A binder at this site on a TauD/TfdA-like domain-containing protein from leotiomyceta had to match a chemically mixed surface, where aromatic, aliphatic and proline side chains lay among charged groups and exposed backbone. Covering such a surface displaces water from polar atoms, which then need new partners. All structures described here were computed, and every statement about binding rests on a prediction rather than a measurement.

The target sequence was: MQRLSRPLHSASKLFRHKPRSTSSIHSIPSIPVPGPTLASESSHLDTVNHTLQNEGILHMHLAFPDDESRYIQNLLLNLHKSHAHGLPLTHSANRGWMWDIRPSADSFQSNNHQARSETTEEFPWHTDCSYEAEPPRFFALQVLQPDQCGGGTLSVLNVDQLLTLLSPFAREWLFTPNYRITVPPEFIKSQGETEIVGNLLTINPNSNATQLRFREDIVTPLCEEAAKALAELKRVLLGPAAKERILNLTPEMLPRGSIILMDNGRWLHARNEVKDPNRHLRRVRWDARKFCTQPQV

The starting design, a helical minibinder of 74 residues, was: SDAEEEREQLLKVRRHRVFEKNLKELIGRLEESGSNPALAEELRGILRRNRPRLARARREYREGDARRRARAAA

In silico complex, binder last:
């Protein structure tokens, strides 16, 4: 039993998974990748896909240099061909699938109108692209150069574990379509909407997997009950019970050649301040899907 | 303005109606699979509680519409 001495008030199995005790990199699946040709091997592809479907998170460590990220690109193409993953998303016509995340000299002095991930500032709990109608189901971060100055820790939190800490009231209202999600200014597209209105929490009816879309600074509740539910979510995220469930993946745990793959709806992530101007990650996002609970027709 | 009020009231009705439709379809899929009847029953509870919320949104639109028409007639 956790430190709380009474049972949780929920009589429901809605949005619940069994709690796990977690404290280190050893608490997530991790596999070695001794050679680049594994990206095409059927047993390796099966292992990667199975782990993503079951746990929604996977650490891989490349035993070879891969500065052009050829392993992950080949892996994603083969997951598309063999396991029905959607294709990787492009950032722009000129950049392809891969997006470099690094501070510049200017970033150390100015943060205005940059993507939050490219600043040195901390990035609080979020999921990627929560302002998109079709956020990516997955993303990966390849470590090309870890922060060597005491910053840049990646923190992750399982959404199913988080949901066990919320009241039934909060879980229900997060599931209702009572939140406005505003596109950050740096991502406004000339032909795109500037906001969406919907739910923050949903369930995939085929897998029963719970999904959250969340970024605190862009969410506005549209009624009093939605506001109370959102306030509870924010309070719990900063509270001691959530803290017991956070996995802090330090730069020492994720050296050069590490790749973290994540289900963007099943895991929240956060990052502390970047203190090393040489820190360099590379990101790819794939398998864009509607966040709604209705199967695509 | 009256136009802005009407738009917000109509959008609220639409959001709740679409949510109800989607929730019914989700419940149907879960019941068809049979794999998690407790989850399906919990979602049916949410559906039951959403019905008066949708009814209230519809009343708000109708009452707002009546007021807007009365103001236009004055």
């Amino acid at each position: 039993m956790q430190r709380l001495s009474r049972p949780l008030h929920s009589a429901s199995k809605l949005f619940r998974h069994k709690p796990r005790s977690t404290s280190s990199i050893h608490s997530i699946p991790s596999i070695p990748v001794p050679g680049p040709t594994l990206a095409s091997e059927s047993s390796h592809l099966d292992t990667v896909n199975h782990t993503l479907q079951n746990e929604g998170i996977l650490h891989m460590h490349l035993a070879f240099p891969d500065d052009e990220s050829r392993y992950i690109q080949n892996l994603l193409l083969n997951l598309h061909k063999s396991h029905a993953h959607g294709l990787p998303l492009t950032h722009s016509a000129n950049r392809g699938w891969m997006w470099d995340i690094r501070p510049s000299a200017d970033s150390f002095q100015s943060n205005n109108h940059q993507a939050r991930s490219e600043t040195t500032e901390e990035f609080p709990w979020h999921t990627d692209c929560s302002y998109e109608a079709e956020p990516p189901r997955f993303f990966a971060l390849q470590v090309l150069q870890p922060d060597q100055c005491g910053g840049g820790t990646l923190s992750v939190l399982n959404v199913d574990q988080l949901l066990t800490l919320l009241s039934p009231f909060a879980r229900e209202w997060l599931f209702t379509p009572n939140y406005r999600i505003t596109v950050p200014p740096e991502f406004i597209k000339s032909q795109g909407e500037t906001e969406i209105v919907g739910n923050l929490l949903t369930i995939n009816p085929n897998s029963n997997a719970t999904q959250l879309r969340f970024r605190e600074d862009i969410v506005t509740p549209l009624c009093e009950e939605a506001a109370k539910a959102l306030a509870e979510l924010k309070r719990v995220l900063l509270g001691p019970a959530a803290k017991e469930r956070i996995l802090n993946l330090t730069p020492e745990m994720l050296p050069r050649g590490s790749i973290i793959l994540m289900d963007n709806g099943r895991w929240l992530h956060a990052r502390n301040e970047v203190k090393d101007p040489n820190r360099h990650l590379r990101r790819v996002r794939w398998d864009a899907r509607k966040f709604c609970t209705q199967p695509q027709v | 303005s009256d136009a802005e009020e009407e738009r917000e009231q109509l959008l609220k009705v639409r959001r709740h109606r679409v949510f109800e439709k989607n929730l019914k379809e989700l419940i149907g899929r879960l019941e068809e699979s049979g794999s998690n009847p407790a989850l399906a029953e919990e979602l049916r509870g949410i559906l039951r509680r959403n019905r008066p919320r949708l009814a209230r949104a519809r009343r708000e639109y109708r009452e707002g519409d009546a007021r807007r028409r009365a103001r236009a007639a004055a």

Each round was compared with the parent, the best design up to that point. Round 1 changed leucine 26 to glutamine and arginine 29 to asparagine in the binder's first helix. Both original residues rested on target Pro205, and Arg29 also hydrogen-bonded to Asn206. The pair was predicted to strengthen binding greatly and was carried forward. In a shifted pose, Gln26 hydrogen-bonded to target Thr202 and lay against Ile203, while Asn29 bonded to the Pro205 backbone and, through its own backbone, to Asn208. Better polar pairing may have helped, although neither substitution was tested alone.

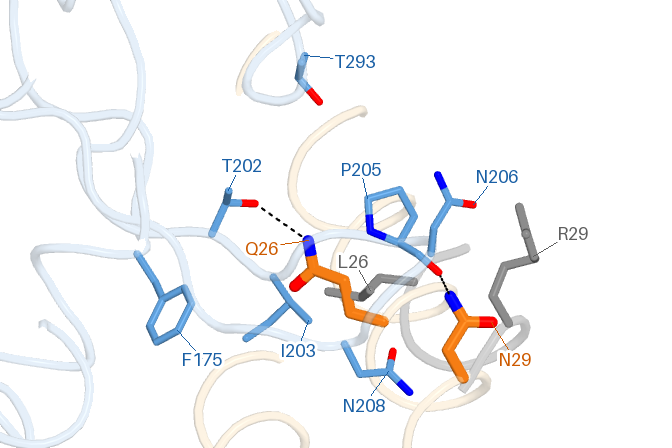
Leucine 26 to glutamine and arginine 29 to asparagine, with old side chains in gray, new ones in orange, and target residues including Thr202, Ile203, Pro205 and Asn208 in blue. These views use one predicted model apiece and draw its polar contacts as dashes; the text goes by what most predictions agree on, which may be fewer bonds.

Round 2 changed leucine 11 to glutamate and asparagine 29 to tryptophan, also in the first helix. Leu11 only grazed target Gln296 and Val297, while Asn29 bonded to Pro205 and Asn208. This variant was predicted to bind worse and was set aside. The pose moved, Glu11 found no lasting partner, and Trp29 lay on target Pro205 and Thr293. Trading hydrogen bonds for bulk, or placing a charge near a valine, could have been responsible.

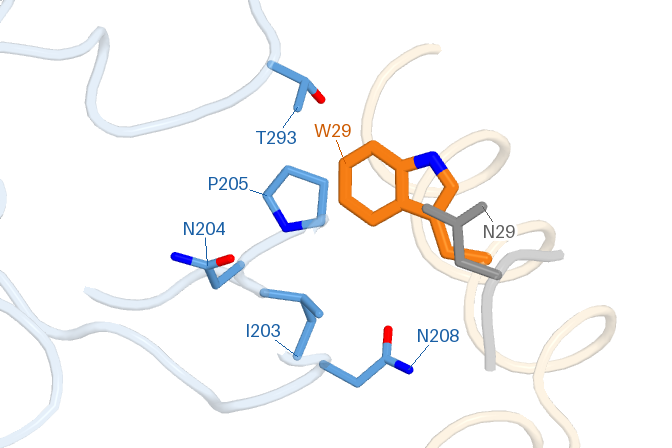
Asparagine 29 to tryptophan, with target Pro205, Asn208 and Thr293.

Round 3 combined arginine 15 to valine in the first helix with asparagine 36 to aspartate in the loop. Arg15 lay against target Pro177, Val197 and Pro295, and Asn36 contacted target Leu14 and Arg16. The substitutions were predicted to destabilize the complex severely, and the parent was kept. With the binder repositioned, Asp36 formed a salt bridge to target Lys13, and Val15 retained Pro177 and Val197 but missed Pro295. Valine may have been too short to span these segments.

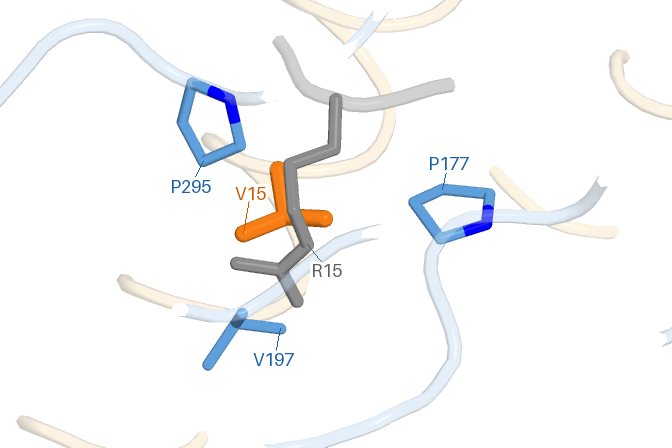
Arginine 15 to valine, with target Pro177, Val197 and Pro295.

Round 4 changed phenylalanine 19 to histidine in the first helix and leucine 39 to methionine in the second. Phe19 covered target Phe175, Thr176 and Pro177, whereas Leu39 made only glancing contacts, including with Ile203. Predicted to bind better, the variant became the parent. His19 preserved the ring packing and added a hydrogen bond to the target's Phe175 backbone, which phenylalanine's side chain cannot make. The flexible Met39 settled against Ile203, so either change could have contributed.

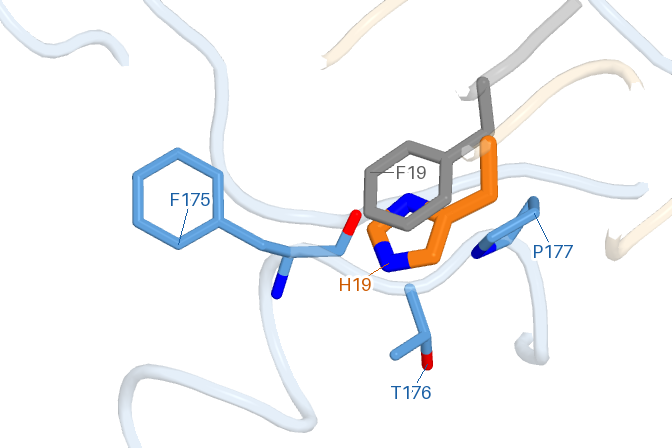
Phenylalanine 19 to histidine, with target Phe175, Thr176 and Pro177.

Round 5 made a single substitution in the second helix, isoleucine 46 to phenylalanine. Ile46 had rested against target Glu172. The change was predicted to stabilize the complex and was retained. Phe46 kept that contact and also reached target Phe175, suggesting that the larger ring covered more of this hydrophobic patch.

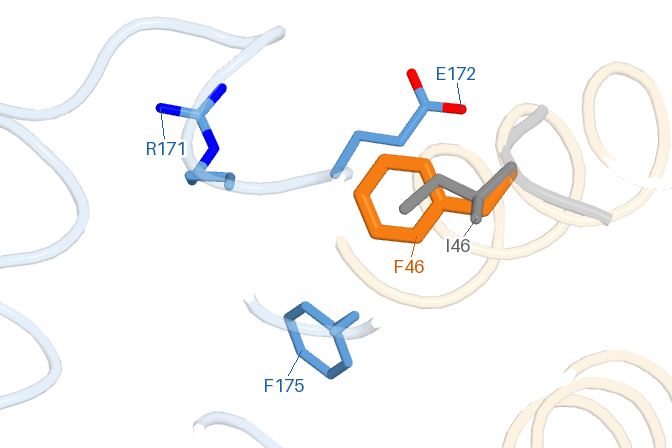
Isoleucine 46 to phenylalanine, with target Arg171, Glu172 and Phe175.

In round 6, the substitutions were methionine 39 to valine and arginine 53 to asparagine, both in the second helix. Met39 touched target Ile203, while Arg53 formed a salt bridge with Glu172 and leaned on Trp173. Binding was predicted to weaken, so neither was kept. Val39 scarcely reached Ile203, and Asn53 held on to Trp173 without the salt bridge. Reduced packing and lost charge pairing were both plausible causes.

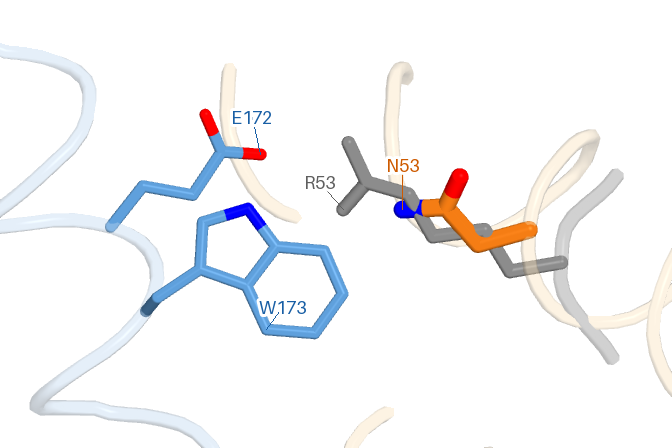
Arginine 53 to asparagine, with target Glu172 and Trp173.

Round 7 changed arginine 14 to aspartate, at a first-helix position that only brushed target Pro295 and Gln296. Predicted binding was essentially unchanged, and the parent stayed. Asp14 lay against Pro295 and hydrogen-bonded to the Gln296 backbone. These added contacts near the target's chain end brought no evident benefit, for reasons the structure did not reveal.

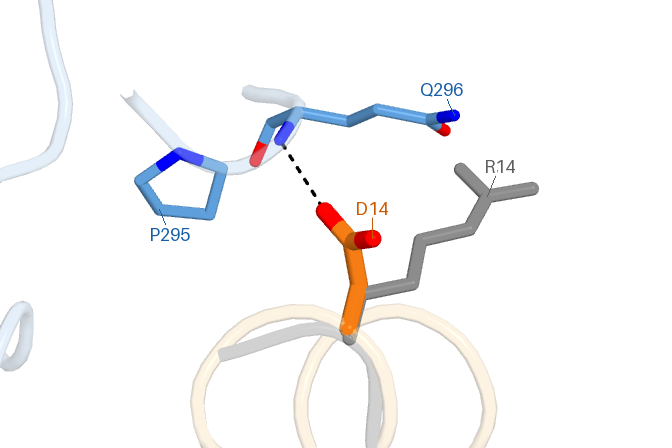
Arginine 14 to aspartate, with target Pro295 and Gln296.

Round 8 changed arginine 15 to glutamate and arginine 53 to glutamate. In the parent, Arg15 hydrogen-bonded to target Asn178 and contacted Pro177, Leu222 and Pro295, while Arg53 engaged Glu172 and Trp173. The variant was predicted to bind far worse and was dropped. It could not be placed reliably on the target, so its contacts were unknown. Glu53 would probably have repelled target Glu172, and Glu15 lacked arginine's reach and hydrogen-bond donors.

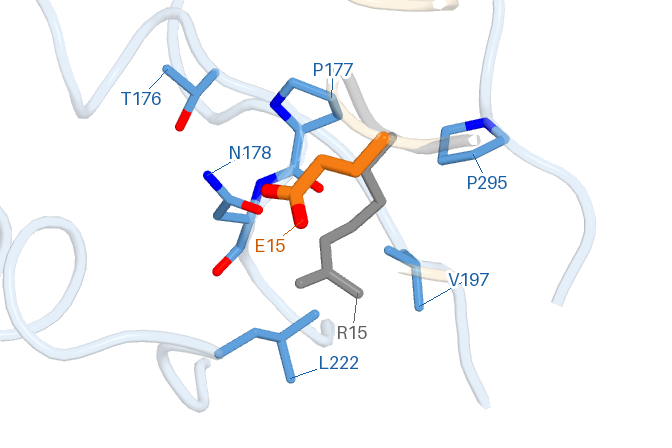
Arginine 15 to glutamate, overlaid on the parent's pose, with target Pro177, Asn178, Leu222 and Pro295.

Round 9 changed phenylalanine 46 to tyrosine, adding a hydroxyl to the ring that lay on target Glu172 and Phe175. The complex was predicted to be about as stable as before, and Phe46 remained. Tyr46 touched the same residues, consistent with the aromatic ring being the useful feature.

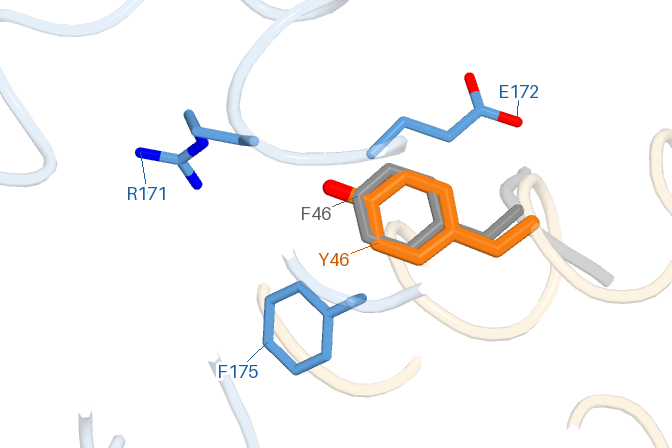
Phenylalanine 46 to tyrosine, with target Arg171, Glu172 and Phe175.

Round 10 changed leucine 43 to tyrosine in the second helix, where the leucine sat against target Phe175. This substitution was predicted to weaken binding sharply and was rejected. Tyr43 touched both Phe175 and Ile203, but binder Arg15 lost target Pro295, and binder Val18 lost Thr293 and Gln294. The larger, more polar side chain may have fitted only at the expense of packing along the first helix.

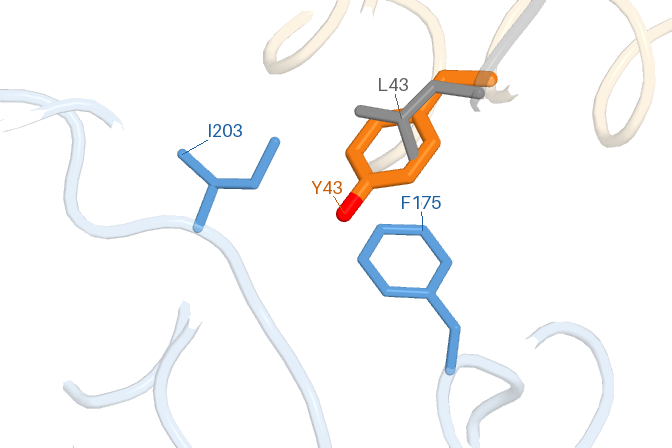
Leucine 43 to tyrosine, with target Phe175 and Ile203.

Round 11 paired asparagine 22 to serine with asparagine 29 to arginine in the first helix. Asn22 hydrogen-bonded to the backbone of target Thr293, while Asn29 by then only skimmed Pro205 and Asn208. There was little change in predicted binding, and the parent was retained. Ser22 contacted target Gln294, and Arg29 lay on Pro205 and bonded to the Ile203 backbone. Both positions appeared to accept other polar residues, although opposing effects could have cancelled.

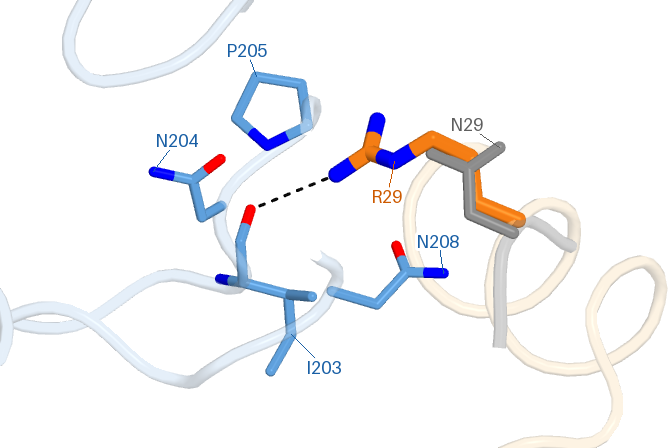
Asparagine 29 to arginine, with target Ile203, Pro205 and Asn208.

Round 12 changed leucine 30 to histidine in the first helix and returned phenylalanine 46 to isoleucine. Leu30 contacted target Ile203 and Asn208, and Phe46 covered Glu172 and Phe175. Together they were predicted to destabilize the complex greatly, and both were discarded. His30 kept only Asn208, while Ile46 lost Phe175 and hardly met Glu172. Round 5 had already favored phenylalanine, and the larger effect here suggested that losing Leu30 added to the cost.

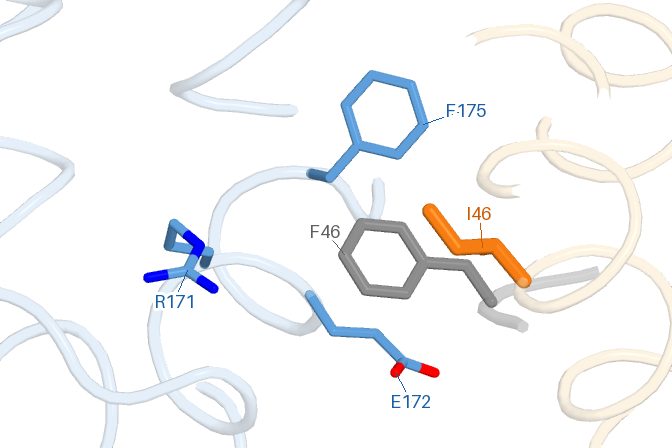
Phenylalanine 46 to isoleucine, with target Arg171, Glu172 and Phe175.

Round 13 combined phenylalanine 46 to tyrosine with arginine 53 to asparagine. Phe46 lay on target Glu172 and Phe175, and Arg53 paired with Glu172 while touching Trp173. The combination was predicted to bind worse, leaving the parent in place. Tyr46 preserved the ring's contacts, but Asn53 retained only Trp173. Because tyrosine alone had been neutral, the missing salt bridge was the likely cause.

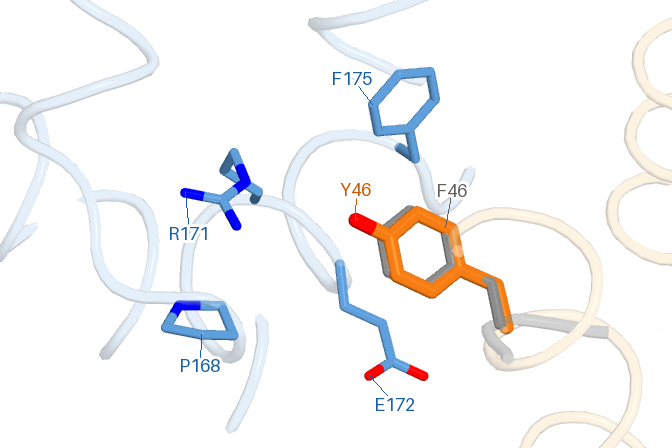
Phenylalanine 46 to tyrosine, with target Pro168, Arg171, Glu172 and Phe175.

In round 14, the first helix received valine 18 to aspartate and leucine 30 to asparagine. Val18 sat against target Thr293, Gln294 and Pro295, and Leu30 against Ile203 and Asn208. Much weaker binding was predicted, and the variant was not kept. Asp18 had no persistent contact, and Asn30 only grazed Asn208. Small polar groups probably could not replace the nonpolar packing, though the share due to each was unresolved.

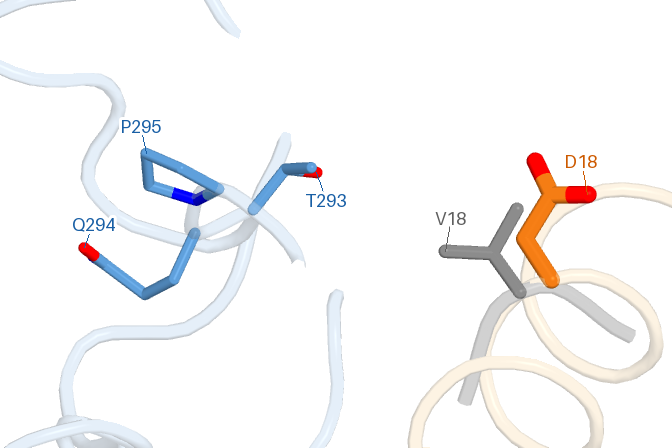
Valine 18 to aspartate, with target Thr293, Gln294 and Pro295.

Round 15 changed leucine 11 to glycine and glutamine 26 to glutamate. Leu11 touched target Val297, while Gln26 bonded to Thr202 and rested on Ile203. The pair was predicted to destabilize the complex markedly and was not adopted. In an altered pose, Gly11 made no stable contact and Glu26 engaged target Trp97 instead. Glycine may have loosened the helix as well as removing a side chain, and glutamate lacked the amide donor that could have suited Thr202.

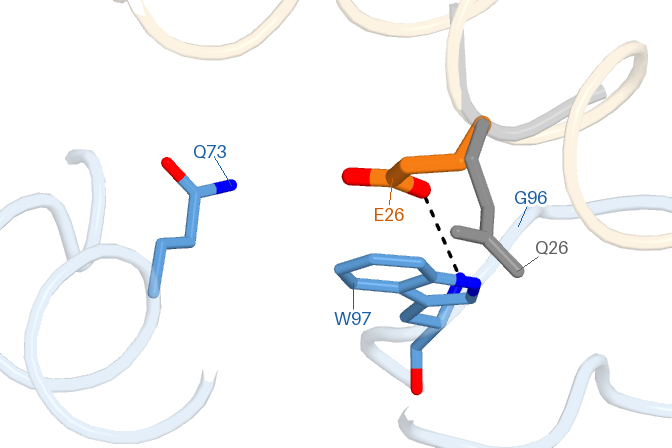
Glutamine 26 to glutamate, with the parent overlaid on the variant's pose, near target Gln73, Gly96 and Trp97.

The best design overall came from round 5 and was predicted to bind far better than the start, from which it differed by Gln26, Asn29, His19, Met39 and Phe46. Its sequence was: SDAEEEREQLLKVRRHRVHEKNLKEQIGNLEESGSNPAMAEELRGFLRRNRPRLARARREYREGDARRRARAAA

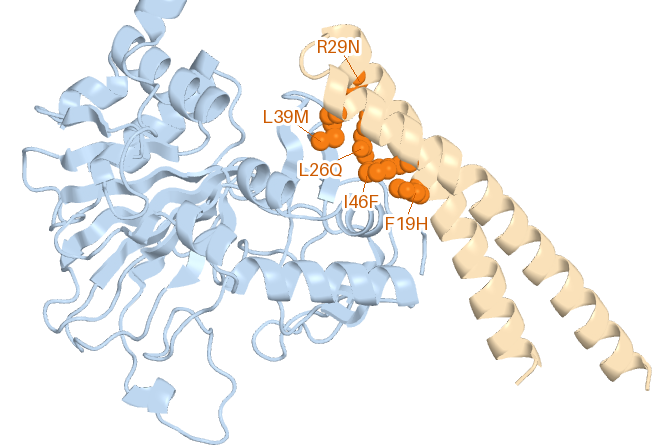
The whole final complex, with the target in pale blue, the binder in pale orange, and side chains that differ from the start as orange spheres.

The predictions favored a binder that covered target Phe175 and Ile203 with nonpolar side chains of suitable size. On the binder, this meant an aromatic ring at position 46, leucine rather than tyrosine at 43, and probably Leu30 and Met39. Positive charge was preferred opposite target Glu172, where binder Arg53 formed a salt bridge. Binder Arg49 also paired with Glu172, and binder Glu42 with target Arg171, but neither was varied.

Along the binder's first helix, the favored arrangement placed the long Arg15 between target Pro177 and Pro295, set nonpolar Leu11 and Val18 against the target's C-terminal segment, and used His19 and Gln26 for hydrogen bonds to the Phe175 backbone and Thr202. These preferences came from paired substitutions and were less certain individually, while positions 14, 22 and 29 tolerated some polar alternatives. The predictions argued against variants that shortened Arg15 or Arg53 or reversed their charge, put polar residues at 18 and 30, or combined glycine at 11 with glutamate at 26.